Biochemist: The target is the ASX DEUBAD domain-containing protein from Kwoniella, possibly one domain of it, and the binder is a 64-residue minibinder.
Target sequence: MSAVTHTTAKDQVKATACEQITVANDPVEFYHSLPDLDHALLSISKINFETLLDKVSTLLAPYGDKYGLSLLHRHFSLEEGEIMVESGNIMKPIIPAKEVKLYEKRWDRNGKPYEYSTEQQEPVPSELLKDFRKIVPEFTSLGIYSRKGDDETIQWMEYTDVDDRTHINRPRNKDSEDAPQTAWYSKDGAPLTRGCGGTCVKNTLRSGKVRSHTKIAHKKK
Starting binder: MLNLKTPEDYLRLFIKLSDEVDDDPDATGEDIRSLYRLYQYIAKRKFGSEAAFNRAFARAQAAR

Predicted structure:
Amino acid sequence: MSAVTHTTAKDQVKATACEQITVANDPVEFYHSLPDLDHALLSISKINFETLLDKVSTLLAPYGDKYGLSLLHRHFSLEEGEIMVESGNIMKPIIPAKEVKLYEKRWDRNGKPYEYSTEQQEPVPSELLKDFRKIVPEFTSLGIYSRKGDDETIQWMEYTDVDDRTHINRPRNKDSEDAPQTAWYSKDGAPLTRGCGGTCVKNTLRSGKVRSHTKIAHKKK
Amino acid sequence: MLNLKTPEDYLRLFIKLSDEVDDDPDATGEDIRSLYRLYQYIAKRKFGSEAAFNRAFARAQAAR
């Protein structure tokens, strides 16, 4: 028949072992364990966040503006084999192909990645994570992200389109005081730059019917 | 809006449309995707790159 017949028995055991990667290493399961936006925001509502930001800003400064603080949350559900991948200012679930190089973009407090980029990023330093864990309480939904490719001088608005399973960052005007902030960073000791996590979700079928409520309200007004 | 001659005209158009979508409680995912496509078009075709557009956008924001 083929070399695969004998190799198949060995490959079946090997494939089964690979498929039985521990649950802790399943990227989809890990992503699904993240809170949604509202629960992530709630996790930081009970602390003196301004004091925490001062400490985090001091922690990040020696790294030359390469990293920022992010609100650890999921945008929507992933399907088997998917990971969240950013290309430019759009983030989508993909099933990674073997030939595509992906770089970790966002990490939890233990350095476990949950979002990736097609653009080269530096890995998160172990020393940074160690110090982060000393400062940031474990019950908060906070992590670290790589700022490579970010424009430090522009206001960004985040939008999540649940029906298209797409998360978009785009430039925006400054009038979104009600939108929650989901990213913070220090630049040369300057105040934090705002990453807006507000989601204005009106999920519309192609027929024009409005279909869903979002659990995230756009709070501009 | 009919007078789209300079890259800055397109920047002002993008700002106007972005504000309208951001302020519209009935805006859809298609409206958001259309804004992103417009951003990409303007940045690449009128400013030469996203970075060049983003710098111009930042300048316009600072001038407010």
């Amino acid at each position: 028949m083929s070399a695969v017949t004998h190799t198949t028995a060995k490959d079946q055991v090997k494939a089964t072992a690979c498929e039985q990667i521990t649950v802790a290493n399943d990227p989809v399961e890990f992503y699904h364990s993240l809170p949604d936006l509202d629960h992530a925001l709630l996790s930081i509502s009970k602390i003196n966040f301004e004091t925490l930001l001062d400490k985090v800003s001091t922690l990040l400064a020696p790294y030359g503006d390469k990293y920022g603080l992010s609100l650890l949350h999921r945008h929507f559900s992933l399907e088997e084999g998917e990971i969240m991948v950013e290309s430019g200012n759009i983030m989508k679930p993909i099933i990674p192909a073997k030939e595509v190089k992906l770089y970790e973009k966002r990490w939890d407090r233990n350095g476990k990645p949950y979002e990736y980029s097609t653009e080269q990023q530096e890995p998160v330093p172990s020393e940074l994570l160690k110090d982060f864990r000393k400062i940031v309480p474990e019950f908060t939904s906070l992590g670290i992200y790589s700022r490579k490719g970010d424009d430090e001088t522009i206001q960004w608005m985040e939008y999540t389109d649940v029906d298209d399973r797409t998360h978009i960052n785009r430039p925006r005007n400054k009038d979104s005081e009600d939108a929650p902030q989901t990213a913070w960073y220090s630049k040369d000791g300057a105040p934090l730059t705002r990453g807006c996590g507000g989601t204005c979700v009106k999920n519309t079928l192609r027929s024009g019917k409005v279909r869903s409520h979002t659990k995230i309200a756009h709070k501009k007004k | 809006m009919l007078n789209l001659k300079t890259p800055e005209d397109y920047l002002r158009l993008f700002i106007k449309l972005s504000d309208e979508v951001d302020d519209d409680p009935d805006a859809t995912g298609e409206d958001i995707r259309s804004l992103y496509r417009l951003y990409q078009y303007i940045a690449k075709r009128k400013f030469g790159s996203e970075a060049a557009f983003n710098r111009a956008f930042a300048r316009a924001q600072a001038a407010r």
Structures and effects here are computed, not measured: each effect comes from comparing how a structure prediction model scores the interface before and after a change. Trial 1 joins Asp23→Met in helix 1 + Phe57→Gly in helix 3. How does it fare against the start?

Structural biologist: It comes out behind in the prediction, so the start remains the current lead. Neither version has a placement on the target that the model trusts, so no contact explains the result. Glycine does tend to loosen a helix, which may contribute.

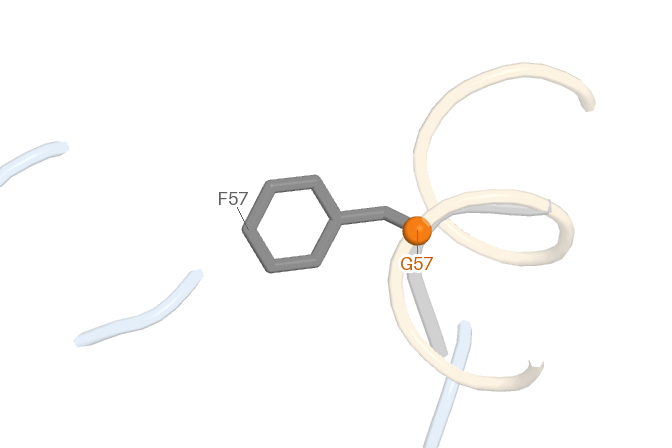
Close-up of Phe57→Gly, old side chain gray, new one orange and target residues blue, with the old binder laid onto the new pose; no target residue is close enough to be drawn. In every panel, a dashed line is a polar contact in that particular model; the description keeps to bonds found in a majority of the models.

Biochemist: Trial 2 changes the start at three sites: Asp22→Lys in helix 1 + Asp26→Thr in the loop after it + Asn54→Ile in helix 3. What happens?

Structural biologist: This variant is expected to be a weaker binder than the start, which stays in the lead. Two acidic residues are gone, one replaced by a basic one, but without a reliable placement before or after, the contacts cannot say which mutation matters.

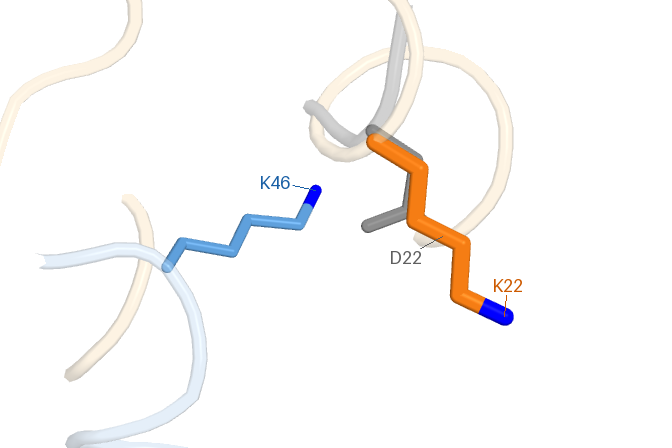
Close-up of Asp22→Lys, with the old binder laid onto the new pose and target residue Lys46 drawn.

Biochemist: Trial 3 is Tyr39→Phe in helix 2 + Arg55→Phe in helix 3. Tyrosine loses only its hydroxyl, while arginine gives up its charge for a ring. The effect?

Structural biologist: Again the prediction puts the variant behind, and the start is kept. The binder still has no dependable position on the target, so the cause stays open.

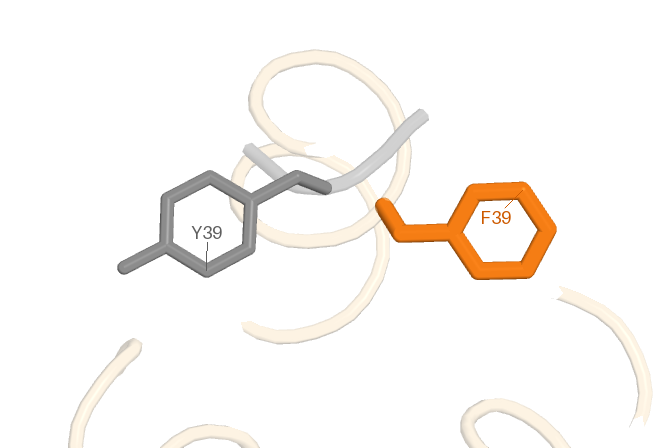
Close-up of Tyr39→Phe, with the old binder laid onto the new pose; no target residue is close enough to be drawn.

Biochemist: Trial 4 puts Ile32→Phe + Tyr39→Ile in helix 2 and Asn54→Arg in helix 3. Is that better or worse than the start?

Structural biologist: Worse: it is expected to bind more weakly, and the start goes forward unchanged. The mutations alter size, aromaticity and charge together, and no trusted pose shows what any of them does.

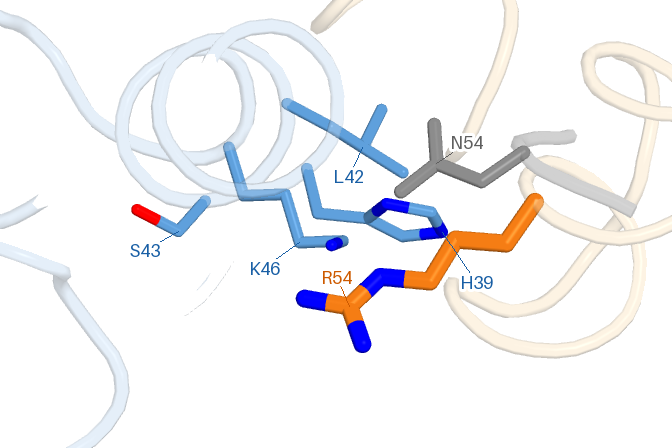
Close-up of Asn54→Arg, with the old binder laid onto the new pose and target residues His39, Leu42, Ser43 and Lys46 drawn.

Biochemist: Trial 5 trades one greasy side chain for another at two places, Phe14→Leu in helix 1 + Ile32→Met in helix 2. Does the model notice?

Structural biologist: It does, and the variant comes out behind the start, still the current lead. Leucine keeps position 14 hydrophobic but removes its aromatic ring, a possible factor that no contact can confirm.

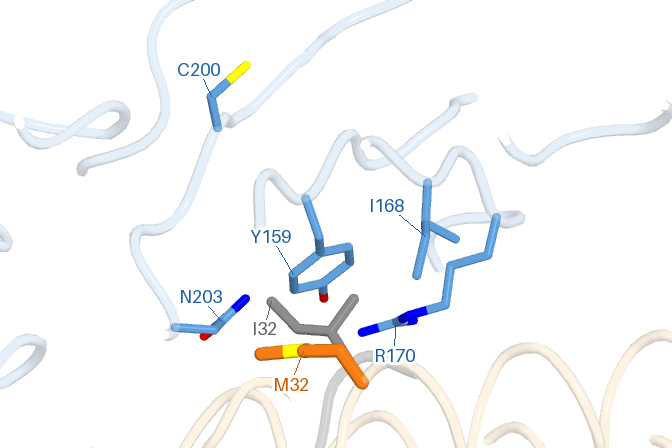
Close-up of Ile32→Met, with target residues Tyr159, Ile168, Arg170, Cys200 and Asn203 drawn.

Biochemist: Trial 6 stays within helix 1: Phe14→Met + Asp19→Ala + Asp22→Glu. Where does it land?

Structural biologist: Behind the start, as a predicted weaker binder, so nothing is carried forward. Position 14 loses its ring, position 19 its charge, and position 22 keeps its charge on a longer side chain. The model still commits to no pose, so these effects cannot be separated.

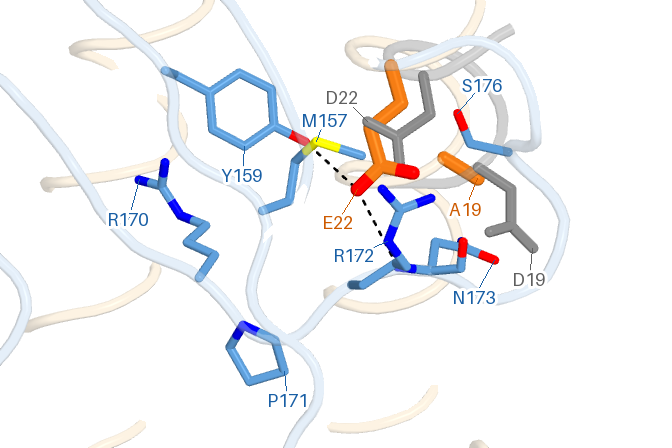
Close-up of Asp22→Glu and Asp19→Ala, with target residues Met157, Tyr159, Arg170, Pro171, Arg172, Asn173 and Ser176 drawn.

Biochemist: Trial 7 has two mutations in helix 1, Phe14→Tyr + Asp19→Arg. What do they do to the start?

Structural biologist: The pair is expected to be a far stronger binder and becomes the current lead. The model now places the binder with confidence. Tyr14 lies against the target's Arg170 and Pro171, with hydrogen bonds to Arg170 and to the backbone of Pro171, while Arg19 rests on the target's Asp175. A likely reason is that tyrosine offers both a ring and a polar group, and that position 19 no longer sets one acid beside another. The trial does not split the credit.

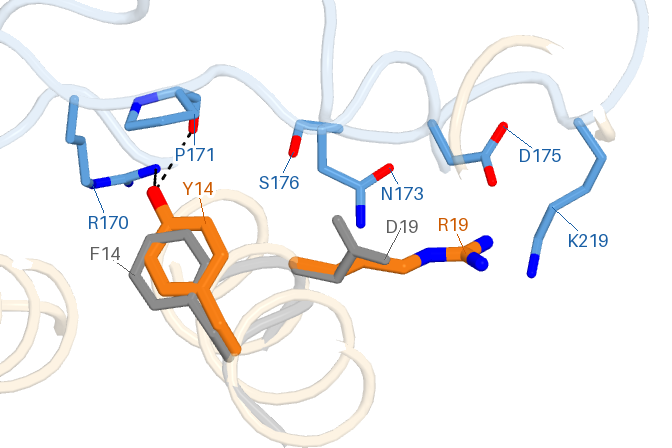
Close-up of Asp19→Arg and Phe14→Tyr, with the old binder laid onto the new pose and target residues Arg170, Pro171, Asn173, Asp175, Ser176 and Lys219 drawn.

Biochemist: Trial 8 takes that lead and makes Arg19→Asp + Gln61→Leu. Gln61, in helix 3, exchanges hydrogen bonds with the backbone of the target's Lys174. The result?

Structural biologist: It falls far behind in the prediction, and the trial 7 design remains the lead. The confident pose disappears, along with Arg19's contact with Asp175 and Gln61's bonds. Asp19 would restore a negative charge near Asp175, and Leu61 has no polar group in its side chain; either could hurt.

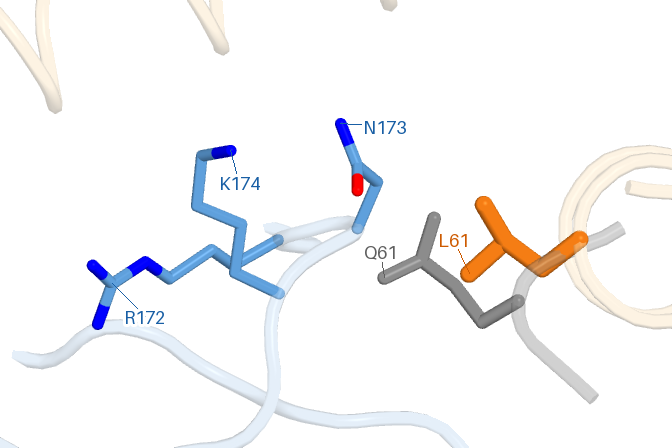
Close-up of Gln61→Leu, with target residues Arg172, Asn173 and Lys174 drawn.

Biochemist: Trial 9 combines Ile32→Pro in helix 2 + Asn54→Lys in helix 3. In the lead, Ile32 touches the target's Tyr159 and Asn54 its Ile154. What follows?

Structural biologist: A much weaker predicted binder, with no trusted pose, so the lead does not change. Proline usually disrupts a helix, which probably matters here, though Lys54 may add to the damage.

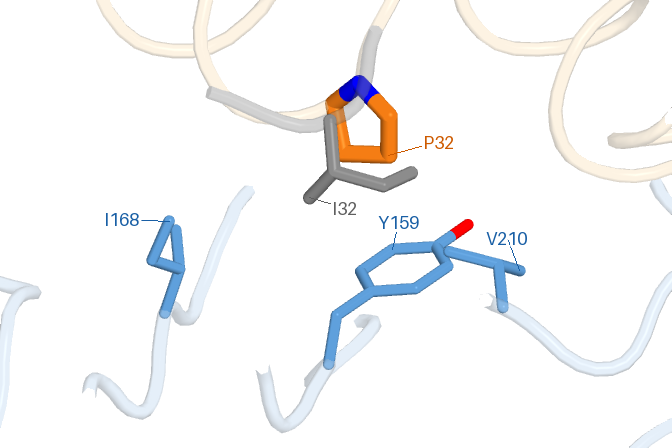
Close-up of Ile32→Pro, with the variant laid onto the earlier design's pose and target residues Tyr159, Ile168 and Val210 drawn.

Biochemist: Trial 10 alters two helix 2 tyrosines, Tyr36→Met + Tyr39→Phe. Tyr36 covers the target's Asn89, Ile90 and Ile168; Tyr39 sits on Pro171. Does the interface tolerate this?

Structural biologist: Not in the prediction: the variant drops far behind and its placement is lost. The lead holds. Both replacements could still pack, so the old contacts don't explain so large a fall.

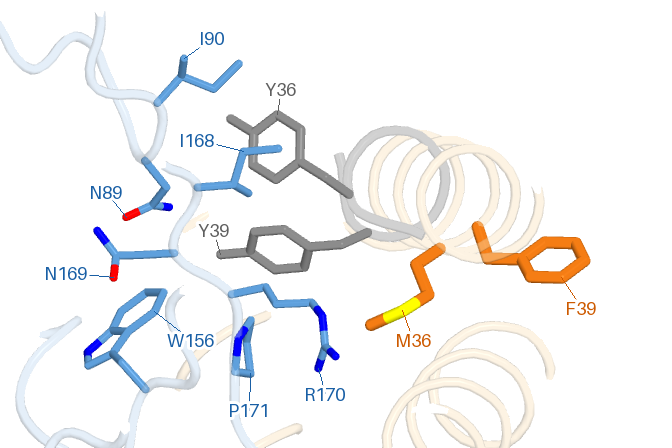
Close-up of Tyr36→Met and Tyr39→Phe, with the variant laid onto the earlier design's pose and target residues Asn89, Ile90, Trp156, Ile168, Asn169, Arg170 and Pro171 drawn.

Biochemist: Trial 11 returns to two of these positions with Arg19→Phe + Tyr36→Asn. One loses a charge, the other a ring. How does the pair compare with the lead?

Structural biologist: It comes out ahead and becomes the current lead. Phe19 spreads over the target's Asn173, Asp175 and Ser176, where Arg19 met only Asp175. Asn36 gives up Asn89 and Ile90 as packing partners but keeps Ile168 and hydrogen-bonds to Asn89. Nearby, Gln40 also gains a hydrogen bond to Asn89, while Glu50 loses one. Polar side chains probably suit Asn89, but the gain belongs to the pair.

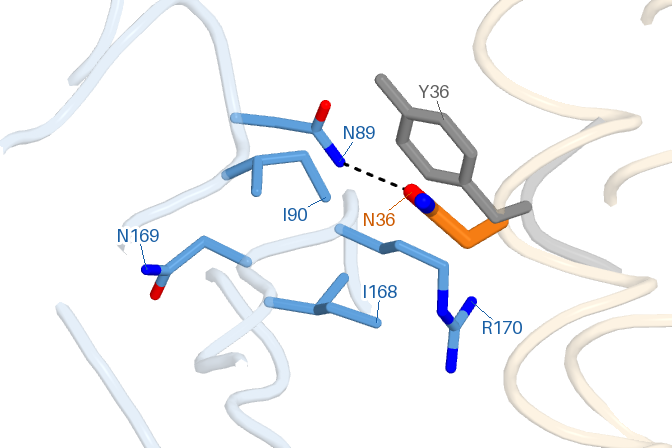
Close-up of Tyr36→Asn, with target residues Asn89, Ile90, Ile168, Asn169 and Arg170 drawn.

Biochemist: Trial 12 makes three mutations in helix 3: Glu50→Gln + Phe57→His + Gln61→Asn. Glu50 packs against the target's Gly88 and Asn89, Phe57 against Ile154, Pro171, Arg172 and Asn173, and Gln61 bonds to Asn173 and Lys174. Now?

Structural biologist: The triple mutant is expected to be a stronger binder, and it takes over as the current lead. Gln50 forms hydrogen bonds to Asn89 and its backbone. His57 leaves Ile154 but stays on Pro171 and Arg172 and adds a hydrogen bond to Asn173. Asn61 bonds to the backbones of Arg172 and Lys174. The likely theme is polar side chains meeting a polar stretch; no single mutation can be credited.

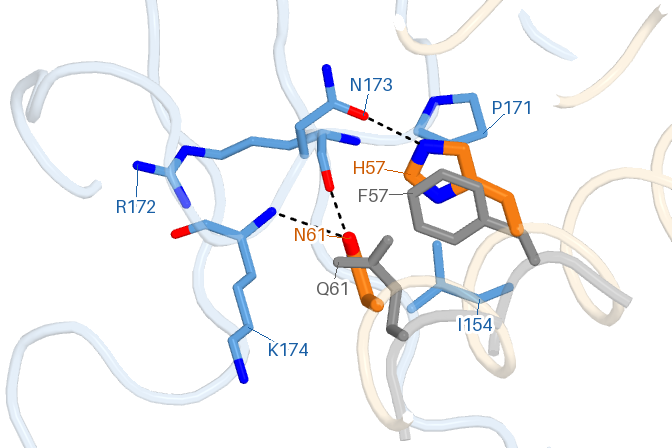
Close-up of Phe57→His and Gln61→Asn, with target residues Ile154, Pro171, Arg172, Asn173 and Lys174 drawn.

Biochemist: Trial 13 is Ser18→Gly in helix 1 + Pro25→Arg in a loop + Tyr39→Ile in helix 2. Ser18 hydrogen-bonds to the target's Asn173, Pro25 has no lasting contact, and Tyr39 packs on Asn89, Arg170 and Pro171. The outcome?

Structural biologist: The variant lands far behind, with no reliable pose, and the trial 12 design stays in front. Glycine has no side chain to bond with Asn173, and isoleucine lacks tyrosine's ring; both losses plausibly count.

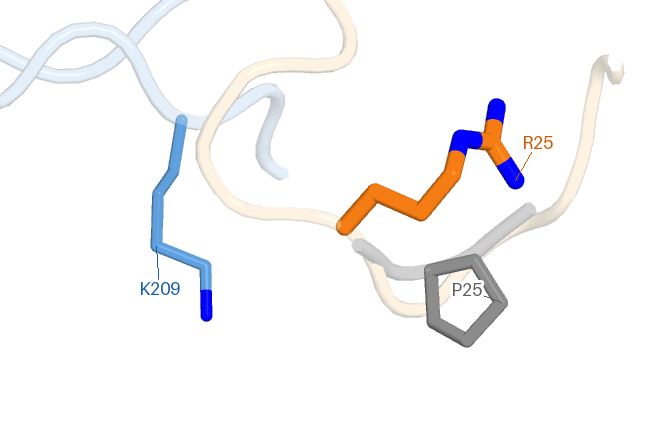
Close-up of Pro25→Arg, with the variant laid onto the earlier design's pose and target residue Lys209 drawn.

Biochemist: Trial 14 pairs Ser18→Val + His57→Tyr. Both original residues hydrogen-bond to the target's Asn173. Can the replacements hold on?

Structural biologist: Much weaker binding is predicted, and the lead is retained. Val18 only grazes Asn173; Tyr57 still covers Pro171 and Arg172 but loses the bond to Asn173. The binder also shifts, costing Tyr14 several contacts with Arg170 and Pro171. Valine's nonpolar side chain cannot replace serine's hydrogen bond, a probable part of the loss.

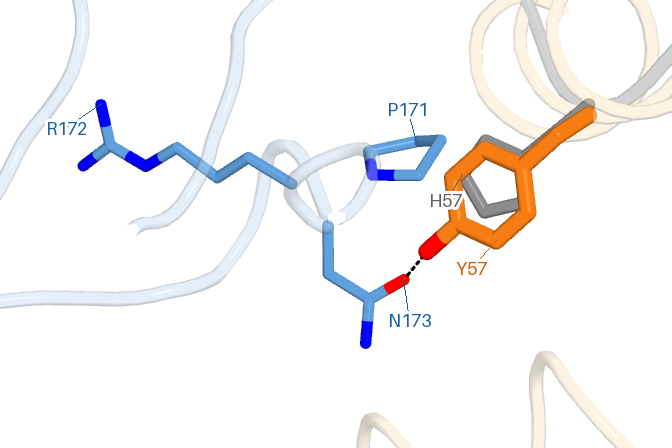
Close-up of His57→Tyr, with the old binder laid onto the new pose and target residues Pro171, Arg172 and Asn173 drawn.

Biochemist: Trial 15 has Asn36→Glu in helix 2 + Phe53→Tyr + Arg55→Lys in helix 3. Phe53 packs on the target's Pro171 and Arg55 on its Glu152. What changes?

Structural biologist: The prediction drops sharply, so the lead stands. Glu36 keeps its hydrogen bond to Asn89 and Tyr53 keeps Pro171, but Lys55 loses Glu152. The pose moves too, and Phe19 and Asp23 lose contacts around Ser176 and Glu177. Those losses fit the direction, though they don't clearly account for its size.

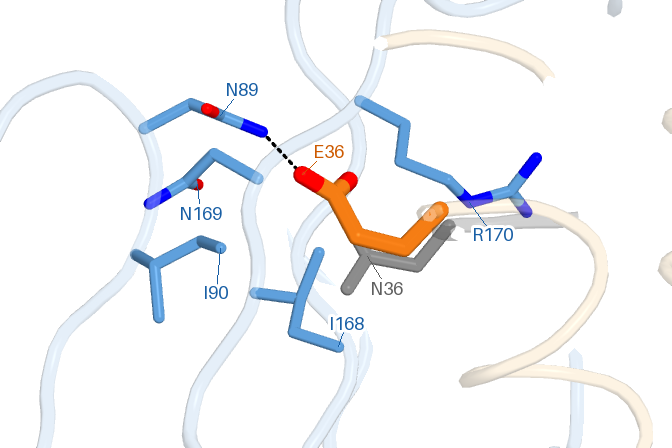
Close-up of Asn36→Glu, with target residues Asn89, Ile90, Ile168, Asn169 and Arg170 drawn.

Biochemist: Trial 16 is Ile32→Val + Asn54→Ile. Ile32 touches the target's Tyr159 and Val210; Asn54 touches Ile154. Is this a gentle change?

Structural biologist: Not by the model's reckoning: it is expected to be a far weaker binder, and the lead is unchanged. Val32 loses Val210, perhaps because it is smaller. Ile54 actually adds Trp156 to its contacts, so local packing alone doesn't explain the result. Farther off, Asp23 loses Ser176 and Glu177, and Arg64's backbone loses its hydrogen bond to Lys174.

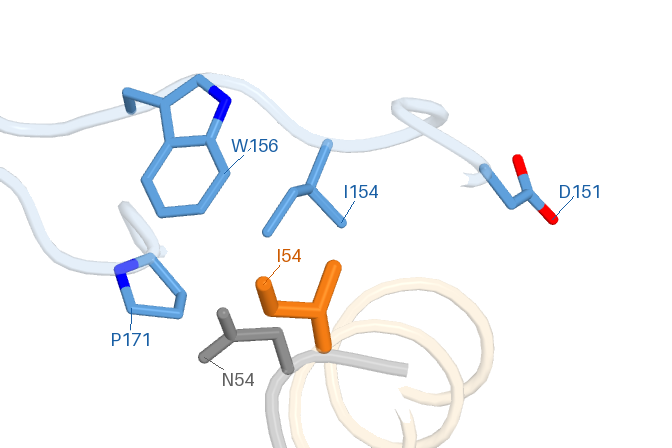
Close-up of Asn54→Ile, with target residues Asp151, Ile154, Trp156 and Pro171 drawn.

Biochemist: Trial 17 sets Ala27→Leu in a loop beside Gln40→Tyr in helix 2. Ala27 just reaches the target's Val210, and Gln40 hydrogen-bonds to Asn89. What then?

Structural biologist: The variant comes out far behind and its confident pose vanishes; the lead remains in place. Both new side chains are bulkier, so crowding is possible, but the trial can't show which one is responsible.

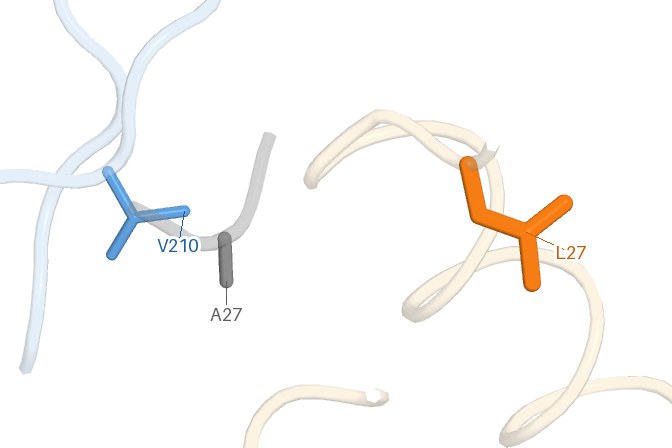
Close-up of Ala27→Leu, with the variant laid onto the earlier design's pose and target residue Val210 drawn.

Biochemist: Trial 18 is Phe19→Tyr in helix 1 + Phe53→Leu in helix 3. Phe19 lies on the target's Asp175 and Ser176, Phe53 on Pro171. How does it turn out?

Structural biologist: It is predicted to bind much more weakly, so the lead is not replaced. Tyr19 turns to Asn173, including a hydrogen bond to its backbone, and Leu53 loses Pro171. The pose shifts: Ser18 gains bonds to Arg170 and Asn173, but Tyr14 loses its bonds to Arg170 and the Pro171 backbone. Losing the ring at 53 may contribute.

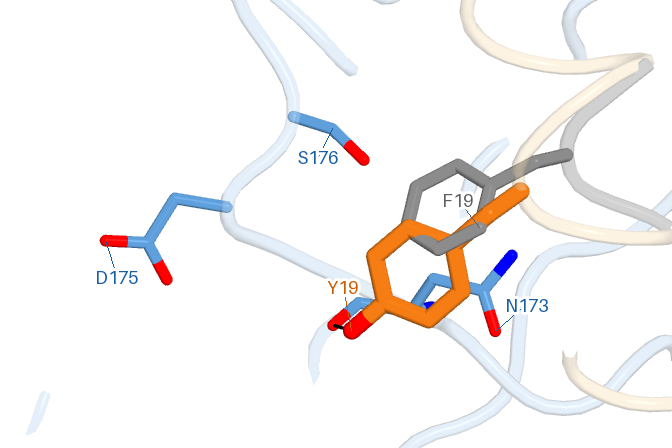
Close-up of Phe19→Tyr, with target residues Asn173, Asp175 and Ser176 drawn.

Biochemist: Which design finishes as the overall best, and what does it carry?

Structural biologist: The trial 12 design, predicted to be far better than the start. It carries Phe14→Tyr + Asp19→Phe + Tyr36→Asn + Glu50→Gln + Phe57→His + Gln61→Asn.
Final binder: MLNLKTPEDYLRLYIKLSFEVDDDPDATGEDIRSLNRLYQYIAKRKFGSQAAFNRAHARANAAR

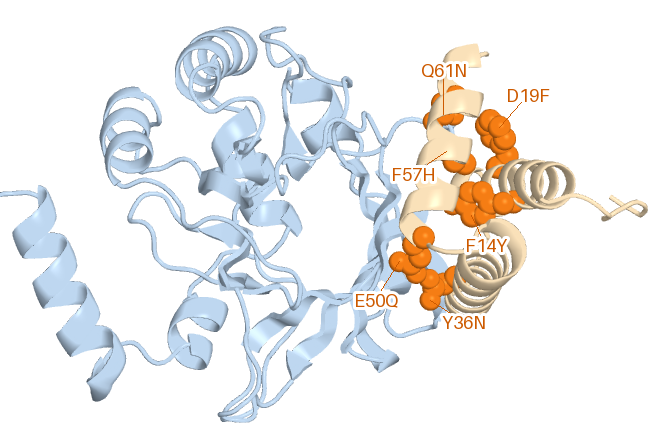
The whole final complex, target pale blue and binder pale orange, with the side chains that differ from the start as orange spheres.

Biochemist: So what does this target want from a binder?

Structural biologist: The predictions favor three helices sharing the work. In helix 1, position 14 wants tyrosine, with its ring and polar group, against the target's Arg170 and Pro171. Position 18 suits a small polar serine facing Asn173. Position 19 favors phenylalanine over arginine, though that comparison came paired with Tyr36→Asn; aspartate, near the target's Asp175, is best avoided.

In helix 2, Ile32 fills a hydrophobic spot by Tyr159 and Val210, and proline there is a poor choice. Asn36 and Gln40 offer polar groups to Asn89, while Tyr39 supplies a ring for Pro171; each replacement tried at 39 fares worse, always in company. In helix 3, Gln50 serves Asn89, Phe53 covers Pro171, and His57 and Asn61 meet the polar stretch from Arg172 to Lys174.

Biochemist: And charge?

Structural biologist: The model pairs binder Asp22 with target Arg170, Asp26 with Lys209, Arg33 with Asp161 and Asp164, and Arg64 with Asp175. Keeping those pairs looks sensible, though no trial tests one alone. Asp23 is less clear: it contacts Ser176 but sits close to the like-charged Glu177. Since every trial combines mutations, these are leanings, and whether the design truly binds remains unknown.